# Matching Charge, Grease and Backbone: A Nanobody on a PASTA Domain

## The chemical problem

The target is a PASTA domain-containing protein from *Pseudonocardia*. The binder is a nanobody. Everything below, structures and outcomes alike, is computed by modelling the complex and judging its interface; nothing is measured.

Target sequence: MPRRRIALALLAVAGIAGCASSGPTWTMPDVVGQNLQAAQDAVQQPTGFEVRVTTRDLSGADRTQVEDVEWRVCTQTPEPGAEITRESMVDLGVVRQAEDC

Starting binder sequence: QVQLVESGGGLVQAGGSLRLSCAASGFISSRSLMGWYRQAPGKEREFVAAIRSNSSKPYYADSVKGRFTISRDNAKNTVYLQMNSLKPEDTAVYYCAVLELDGPSQSVKLGYWGQGTQVTVSS

Predicted complex (target, then binder):
Amino acid sequence: MPRRRIALALLAVAGIAGCASSGPTWTMPDVVGQNLQAAQDAVQQPTGFEVRVTTRDLSGADRTQVEDVEWRVCTQTPEPGAEITRESMVDLGVVRQAEDC
Amino acid sequence: QVQLVESGGGLVQAGGSLRLSCAASGFISSRSLMGWYRQAPGKEREFVAAIRSNSSKPYYADSVKGRFTISRDNAKNTVYLQMNSLKPEDTAVYYCAVLELDGPSQSVKLGYWGQGTQVTVSS
């Protein structure tokens, strides 16, 4: 048998490698302590504004963040240094500037 | 609904300049960004530039910093992309987009796109 049949069996494994992630990846910045506008920019500007960012009012009052500079980030998911992609969802827990985390 | 009308594309020699315009009709929130993306044949869409209406802060991809300038006329809901020192690698279809940064979850929403305008840079 020509060596071609053995090579074809080995090439089937290469198809699995071709299914690996092909999209861009970025590194999650450290945004705890920043105002919400700066935190959103730090995530979204390097990623072309394609990574989704959600916010949550940590007081439990479900207040809407109308002016982002009036809010401060207390928690972030994922942690600084984590890999993020277009499919990632970044969650920022926030309070108003004068409030304690 | 938002409709986006692009203009200003064309053929230009390397080192030349073009100015793209994108006029938006309909409601756009004050926290939205308007921006430009581009796509060359066989490549993924690439971010080019955006500008936030409420702070006038411009954002640029590294590949265009210093050569391209984005600006916005809020009275006309129009964004401009001044492209200088054009290179053959800038050849692409350029798309205008409205990037929604407001919403119940404060999520980015890429909901509105123009039809694209061809920019071709010859050597």

Residues are numbered sequentially along each chain.

The site on the target mixes three kinds of chemistry. There is an exposed aromatic ring, F49. Around it sit charges, mostly acidic: D41, E50 and D68, with the basic R86 nearby. Between them lie glutamines (Q44, Q45) and a strand, V53 to T55, whose backbone can hydrogen-bond with a partner. A binder has to cover the ring, answer the charges and satisfy the polar groups, all at once.

The starting nanobody makes an attempt at each. Its L33, Y59, L99 and V108 contact target F49. Its R52 and K57 form salt bridges with target D41, R31 does so with D68, and R45 with E50. In CDR3, binder S107 pairs backbone to backbone with target V53. Each step below changes the incumbent, the best design so far, and asks what the change does.

## Step 1: L101Y

The L101Y mutation, in CDR3, is likely, relative to the incumbent, detrimental to binding the target. The incumbent stays. L101 makes only glancing contact with target Q44, and the modelled position of Y101 is too uncertain to read contacts from. The contacts therefore do not explain the loss. One tentative inference is that tyrosine's polar hydroxyl suits this spot less well than a purely nonpolar side chain.

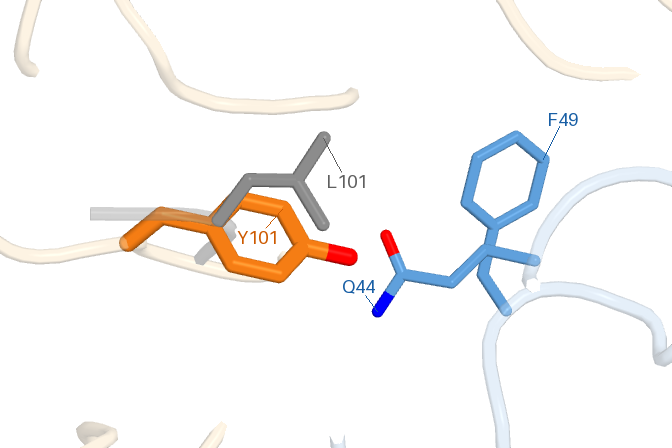
L101Y laid onto the earlier design's pose, with the old side chain in gray, the new one in orange and target residues Q44 and F49 in blue. These views use one predicted model apiece and draw its polar contacts as dashes; only those that persist from model to model count as bonds in the text.

## Step 2: R31N, L101F and S105T

Together, the R31N, L101F and S105T mutations are predicted to spare affinity for the target: the variant comes out about level with the incumbent, which is kept. In CDR1, R31 bridges to target D68 and its side chain hydrogen-bonds to the backbone of Q65. Asparagine gives up that positive charge. In CDR3, S105 touches target T54, and threonine adds a methyl group. None of the three new side chains is placed reliably, so the contacts cannot say whether gains and losses cancel or each change is mild.

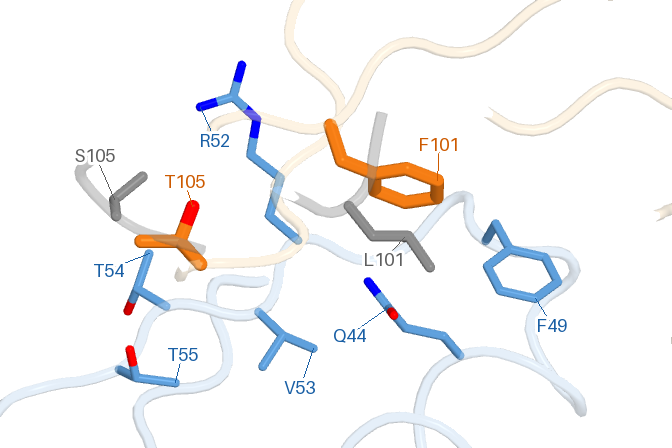
S105T and L101F near target residues Q44, F49, R52, V53, T54 and T55.

## Step 3: K57R, L101F and P104Y

When you put K57R, L101F and P104Y into the binder, predicted affinity for the target rises, and all three mutations are carried forward. K57, in CDR2, already forms a salt bridge with target D41. R57 keeps that bridge and also lies against target Q37. A plausible inference is that arginine's broad, charged head group serves both neighbors. In CDR3, F101 and Y104 show no lasting contact with the target at this stage, and the whole binder shifts in the model, so the gain cannot be assigned to any one mutation.

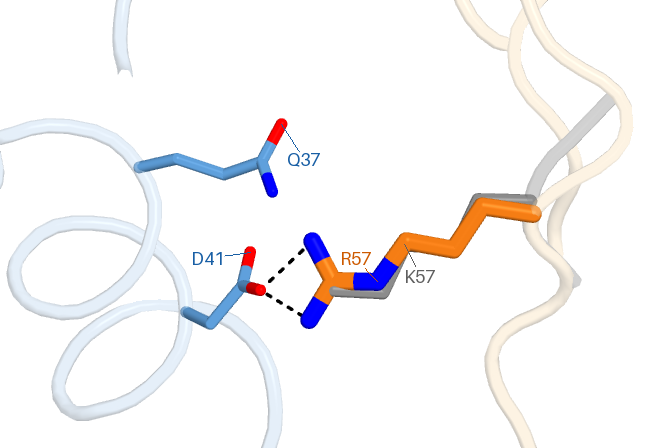
K57R near target residues Q37 and D41, with the old binder laid onto the new pose.

## Step 4: S105G, Q106R and G111I

Benchmarked against the incumbent, the variant with S105G, Q106R and G111I is predicted to rank higher for binding, and it becomes the new incumbent. All three positions lie in CDR3. Q106 already hydrogen-bonds to target D68 and to the backbone of Q65. R106 turns the first into a salt bridge, keeps the second, and adds backbone hydrogen bonds to Q44 and V53. The backbone of G105 now bonds to target Q40, and I111 rests against E50. The likely reason is charge: arginine answers the acid at D68. The binder's R31 loses its own bridge to D68 as the pose moves, and the three mutations share the credit.

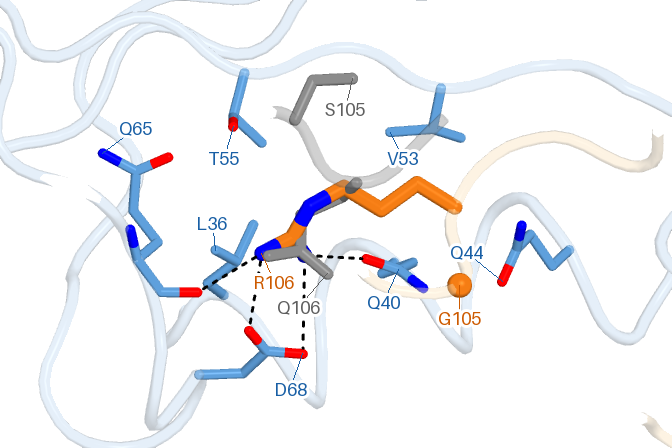
Q106R and S105G near target residues L36, Q40, Q44, V53, T55, Q65 and D68.

## Step 5: R52S, G105P and R106G

The combination of R52S, G105P and R106G is likely, relative to the incumbent, strongly detrimental to binding the target. It is set aside. R106 loses nearly everything: G106 only grazes target Q44 and V53, with nothing left to meet D68. P105 touches T55 but gives up the backbone bond to Q40. In CDR2, the binder's R52 had only light contact with Q40, Q44 and F49, and S52 has none that lasts. Removing the charged side chain opposite D68 probably contributes, though the three effects are not separated.

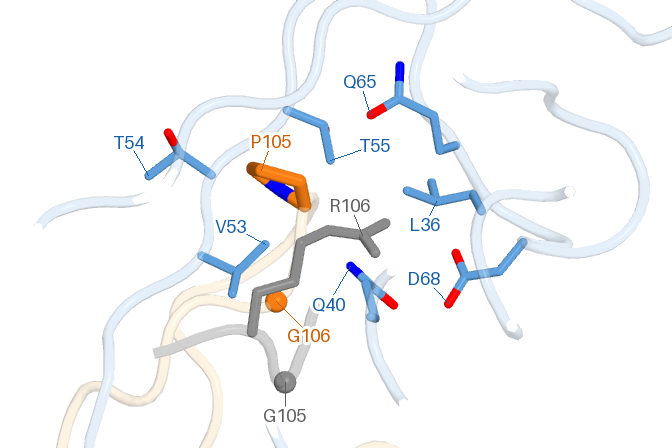
R106G and G105P near target residues L36, Q40, V53, T54, T55, Q65 and D68.

## Step 6: L33I, L99S and Y104L

The L33I, L99S and Y104L mutations together are predicted to compromise affinity for the target severely, so the incumbent is unchanged. In the incumbent, L33 (CDR1) and L99 (CDR3) both cover target F49, while Y104 (CDR3) rests on T64. The replacements are not placed with confidence, so their contacts cannot be compared. A reasonable inference is that polar serine makes a poor neighbor for the F49 ring, but this step does not isolate it.

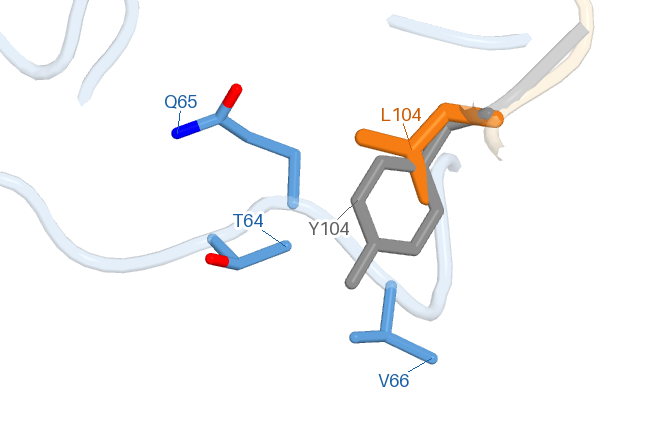
Y104L near target residues T64, Q65 and V66.

## Step 7: S107Y

When you put S107Y into the binder, predicted affinity for the target falls, and serine stays at this CDR3 position. S107 touches target R52, and its side chain hydrogen-bonds to the backbone of V53. Y107 still touches R52 but loses the bond to V53. Nearby, the binder's R106 also lets go of Q40 and V53. The likely reason is size: a large aromatic ring seems to disturb a spot where a small polar group fits.

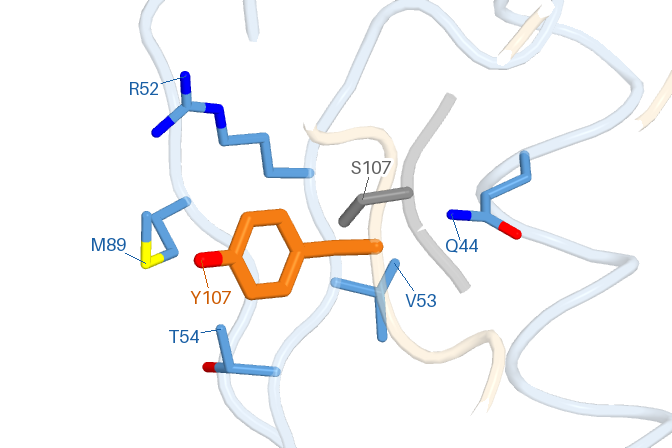
S107Y near target residues Q44, R52, V53, T54 and M89.

## Step 8: R106Q, V108L and I111V

Benchmarked against the incumbent, the variant with R106Q, V108L and I111V is predicted to rank far lower for binding, and none of it is kept. Q106 reaches toward the same target residues as R106 but holds none of them firmly. V108 and I111 both rest on target E50 in the incumbent. L108 instead makes a backbone hydrogen bond to the target's R52, and V111 has no stable contact. Glutamine's lack of charge opposite D68 is a likely factor, but the V108 and I111 changes are mixed in with it.

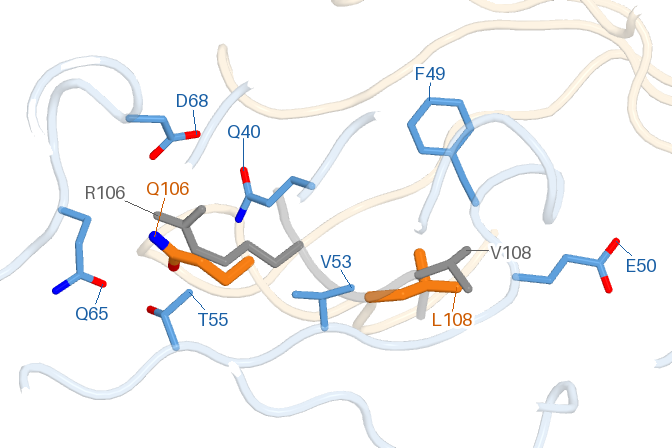
R106Q and V108L near target residues Q40, F49, E50, V53, T55, Q65 and D68.

## Step 9: S107Q

The S107Q mutation is likely, relative to the incumbent, beneficial for binding the target, and it is carried forward. Q107 keeps what S107 has, the contact with target R52 and the side-chain hydrogen bond to the backbone of V53, and adds a contact with M89. The inference is that glutamine combines a polar end with more reach. Because this mutation is made alone, the predicted gain belongs to it.

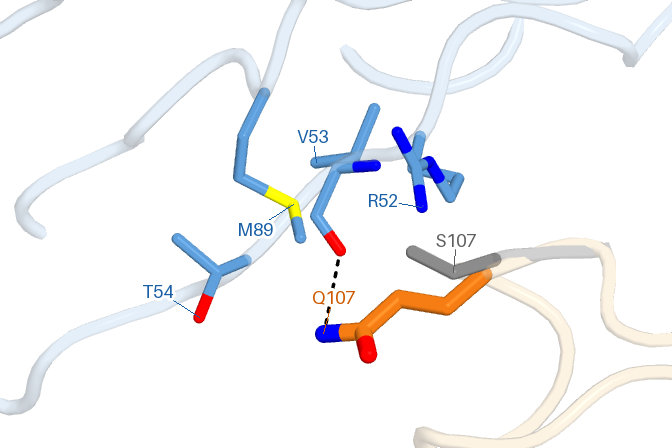
S107Q near target residues R52, V53, T54 and M89.

## Step 10: R31E, R106Q and V108T

The R31E, R106Q and V108T mutations together are predicted to compromise affinity for the target severely, and the incumbent stands. Q106 retains only a hydrogen bond to target T55. T108 leaves E50 and just brushes F49. R31 had only a light touch on V66, and E31 has no stable contact. The binder's F101 also comes off F49, and Q107 loses its bond to V53. Two positive charges disappear and a negative one arrives near an acidic site, which probably hurts, though the share of each mutation is unknown.

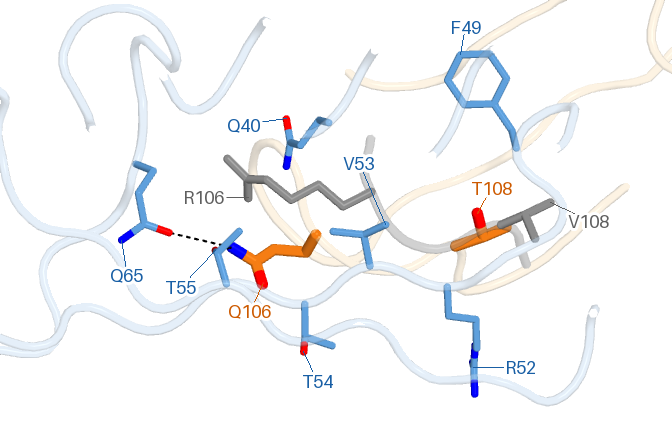
R106Q and V108T near target residues Q40, F49, R52, V53, T54, T55 and Q65.

## Step 11: R57K, P58T and I111G

When you put R57K, P58T and I111G into the binder, predicted affinity for the target falls steeply, so these mutations are dropped. R57 bonds and bridges to target Q37 and D41, whereas K57 here holds neither. G111 no longer reaches E50. Position 58, in CDR2, has no stable contact before or after. The pose also shifts, and R106 loses part of its grip on Q40 and Q44. Glycine's missing side chain likely accounts for the lost contact at E50, but not necessarily for the whole drop.

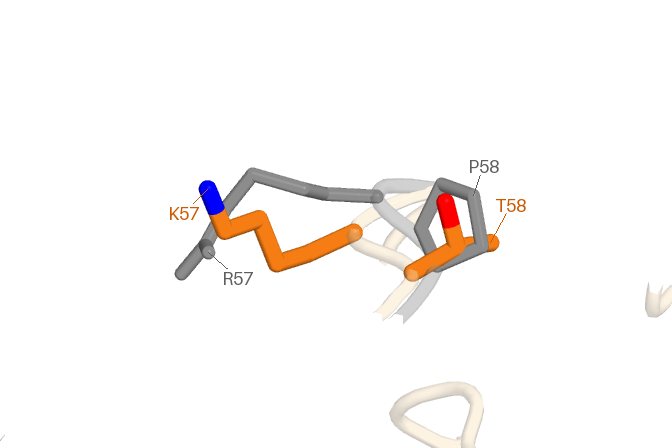
R57K and P58T, with the old binder laid onto the new pose and no target residue close enough to be drawn.

## Step 12: R106Q, Q107S and V108P

Benchmarked against the incumbent, the variant with R106Q, Q107S and V108P is predicted to rank far lower for binding, and the incumbent is retained. Q106 keeps a good deal this time, including hydrogen bonds to target Q40 and D68, but loses the salt bridge and the bonds to V53 and Q65. S107 gives up M89, and P108 trades E50 for a faint touch on F49. The binder's F47 and F101 also leave F49. An uncharged side chain opposite D68 is again a plausible part of the cause.

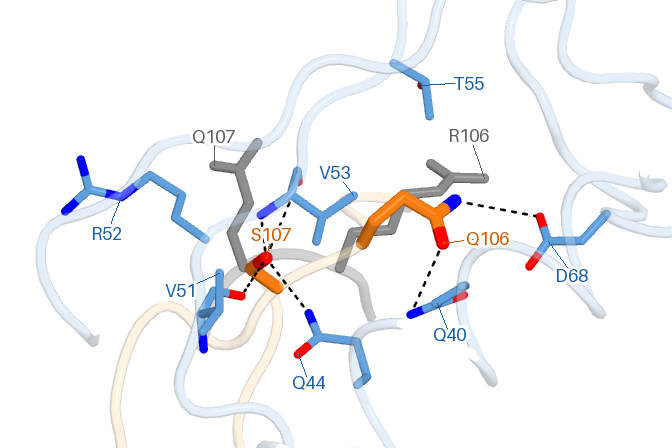
R106Q and Q107S near target residues Q40, Q44, V51, R52, V53, T55 and D68.

## Step 13: Y104P, R106Q and I111V

The combination of Y104P, R106Q and I111V is likely, relative to the incumbent, strongly detrimental to binding the target. Nothing is carried forward. Y104 lies against target T64 and V66, while P104 only skims T64 and Q65. Q106 still holds Q40 but has lost D68, and V111 lacks a stable hold on E50. Q107 does gain a backbone-to-backbone bond with V53, which evidently does not make up for the rest. The smaller proline probably covers less of the target than tyrosine does.

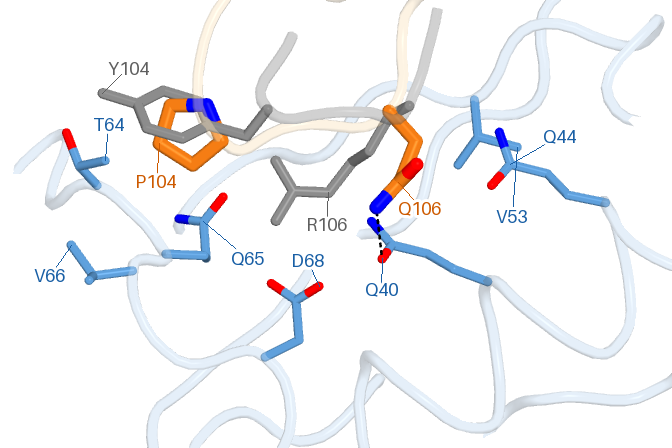
R106Q and Y104P near target residues Q40, Q44, V53, T64, Q65, V66 and D68.

## Step 14: R57K, Q107S and I111G

The R57K, Q107S and I111G mutations together are predicted to compromise affinity for the target severely, and the incumbent is kept. K57 holds its salt bridge with target D41 this time but loses Q37. S107 keeps the bond to V53 and loses M89. G111 leaves E50, and so does the neighboring V108. All three side chains become shorter, so lost reach is a fair inference, with no way to rank the three.

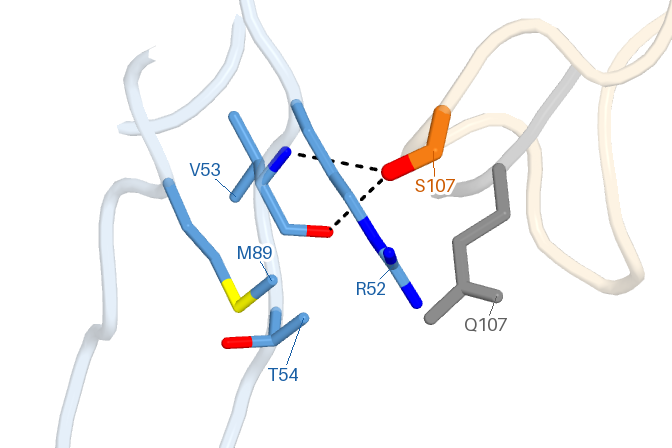
Q107S near target residues R52, V53, T54 and M89.

## Step 15: N54S

When you put N54S into the binder, predicted affinity for the target falls steeply, and N54 remains. This CDR2 residue has no stable contact with the target, and neither does its replacement. What changes lies elsewhere: Q107 loses its bond to V53 and its contact with M89, while E44 gains a salt bridge with target R86. The direct contacts do not explain so large a drop; an indirect effect on the loop is possible but unproven.

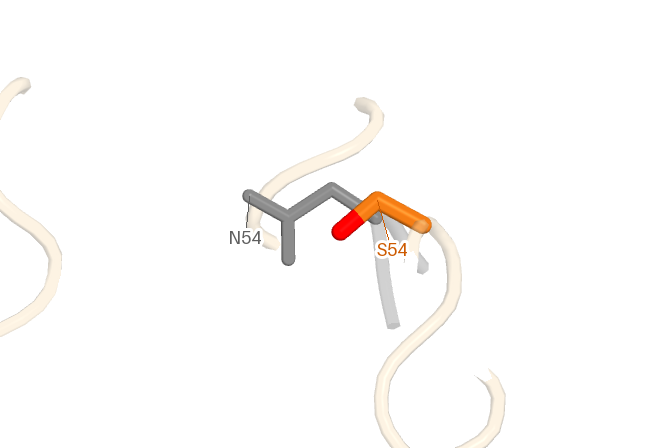
N54S, with no target residue close enough to be drawn.

## Step 16: Y59I, Y104Q and Q107Y

Benchmarked against the incumbent, the variant with Y59I, Y104Q and Q107Y is predicted to rank far lower for binding, and it is not adopted. Y59, in CDR2, hydrogen-bonds to target D41 and covers Q45 and F49. I59 still touches D41 and Q45 but loses the bond and the ring. Q104 has no stable contact, and Y107 drops both V53 and M89. Isoleucine has no polar group to offer D41, which likely costs something, alongside the two CDR3 changes.

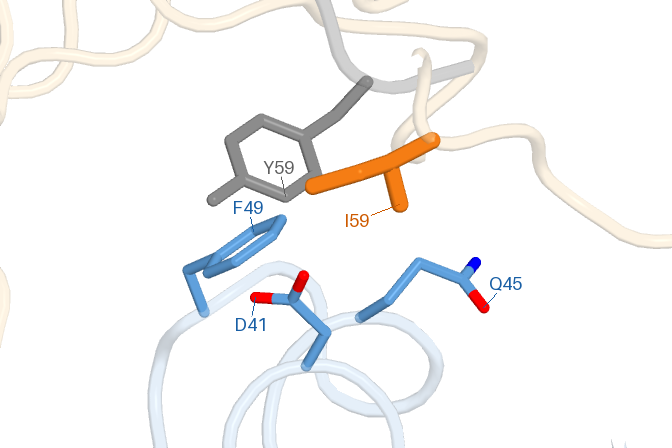
Y59I near target residues D41, Q45 and F49.

## Step 17: R31H, R57E and I111V

The combination of R31H, R57E and I111V is likely, relative to the incumbent, strongly detrimental to binding the target, so the incumbent holds. R57 bridges to target D41; E57 has no stable contact there. H31 loses the light touch on V66, and V111 loses E50. The clearest inference is charge: glutamate facing aspartate should repel. The other two mutations may add to the damage.

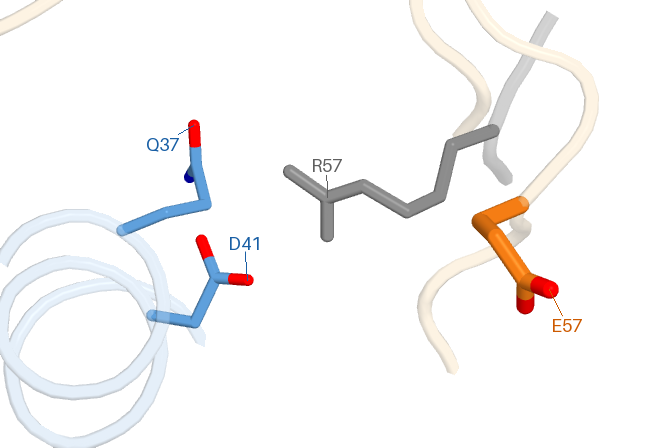
R57E near target residues Q37 and D41.

## Step 18: R52N

The R52N mutation is predicted to compromise affinity for the target severely, and arginine stays. In the incumbent, the binder's R52 only lightly touches target Q40, Q44 and F49; N52 has no stable contact. Y37, F47 and R106 each lose a contact too. Losing a long, positive side chain near an acidic site may matter, but the modest direct contacts do not fully account for the size of the drop.

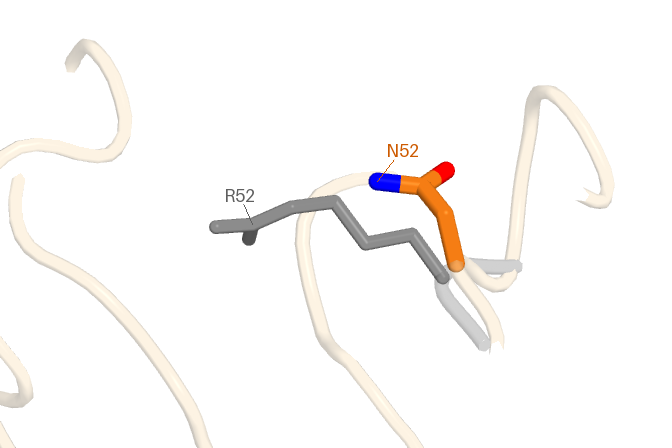
R52N, with the old binder laid onto the new pose and no target residue close enough to be drawn.

## Step 19: R31Y

When you put R31Y into the binder, predicted affinity for the target rises, and the mutation is carried forward. Y31 makes the same light contact with target V66 as R31 did, so the contacts do not explain the gain. Perhaps an aromatic side chain simply suits a nonpolar neighbor better than a charged one, now that R106 serves D68.

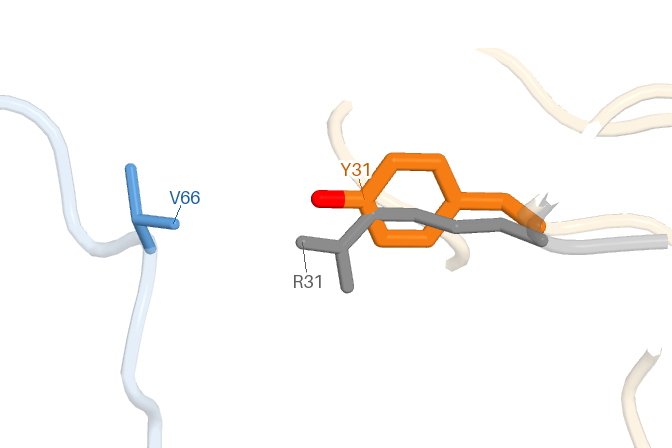
R31Y near target residue V66.

## The final design

The last incumbent is the best design overall. It carries R31Y, K57R, L101F, P104Y, S105G, Q106R, S107Q and G111I, and is predicted to bind far better than the start.

Final binder sequence: QVQLVESGGGLVQAGGSLRLSCAASGFISSYSLMGWYRQAPGKEREFVAAIRSNSSRPYYADSVKGRFTISRDNAKNTVYLQMNSLKPEDTAVYYCAVLEFDGYGRQVKLIYWGQGTQVTVSS

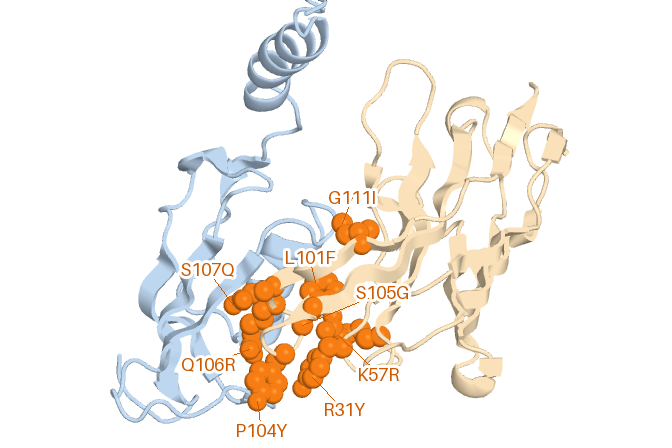
The whole final complex, with the target in pale blue, the binder in pale orange and the side chains that differ from the start as orange spheres.

## What this target wants from a binder

The predictions favor positive charge against the target's acids. Arginine at binder position 106 is the centerpiece, meeting D68, Q65, Q40 and V53; every variant that replaces it falls far behind, though always with other mutations present. Arginine at 57 serves D41 and Q37, and lysine or glutamate there appears only in losing combinations. Arginine at 52 is supported by a mutation tested alone, even though its contacts are modest.

Around target F49, the predictions favor nonpolar and aromatic cover from L33, F47, Y59, L99 and F101. Tyrosine at 101 does worse than leucine when tested alone, while phenylalanine is found in combinations that hold level or gain.

Position 107 wants a polar side chain with reach: glutamine beats serine, and tyrosine loses, each tested alone. Tyrosine at 104 covers T64 and V66, and isoleucine at 111 and valine at 108 rest on E50; their replacements all fare badly, but only in company. At 31, tyrosine is favored over arginine for reasons the contacts leave open.

Avoid, on these predictions, placing negative charge near D41 or D68, trimming CDR3 side chains that reach the target, and assuming that a residue without contacts is free to change. N54 touches nothing lasting, yet changing it to serine alone is predicted to be costly.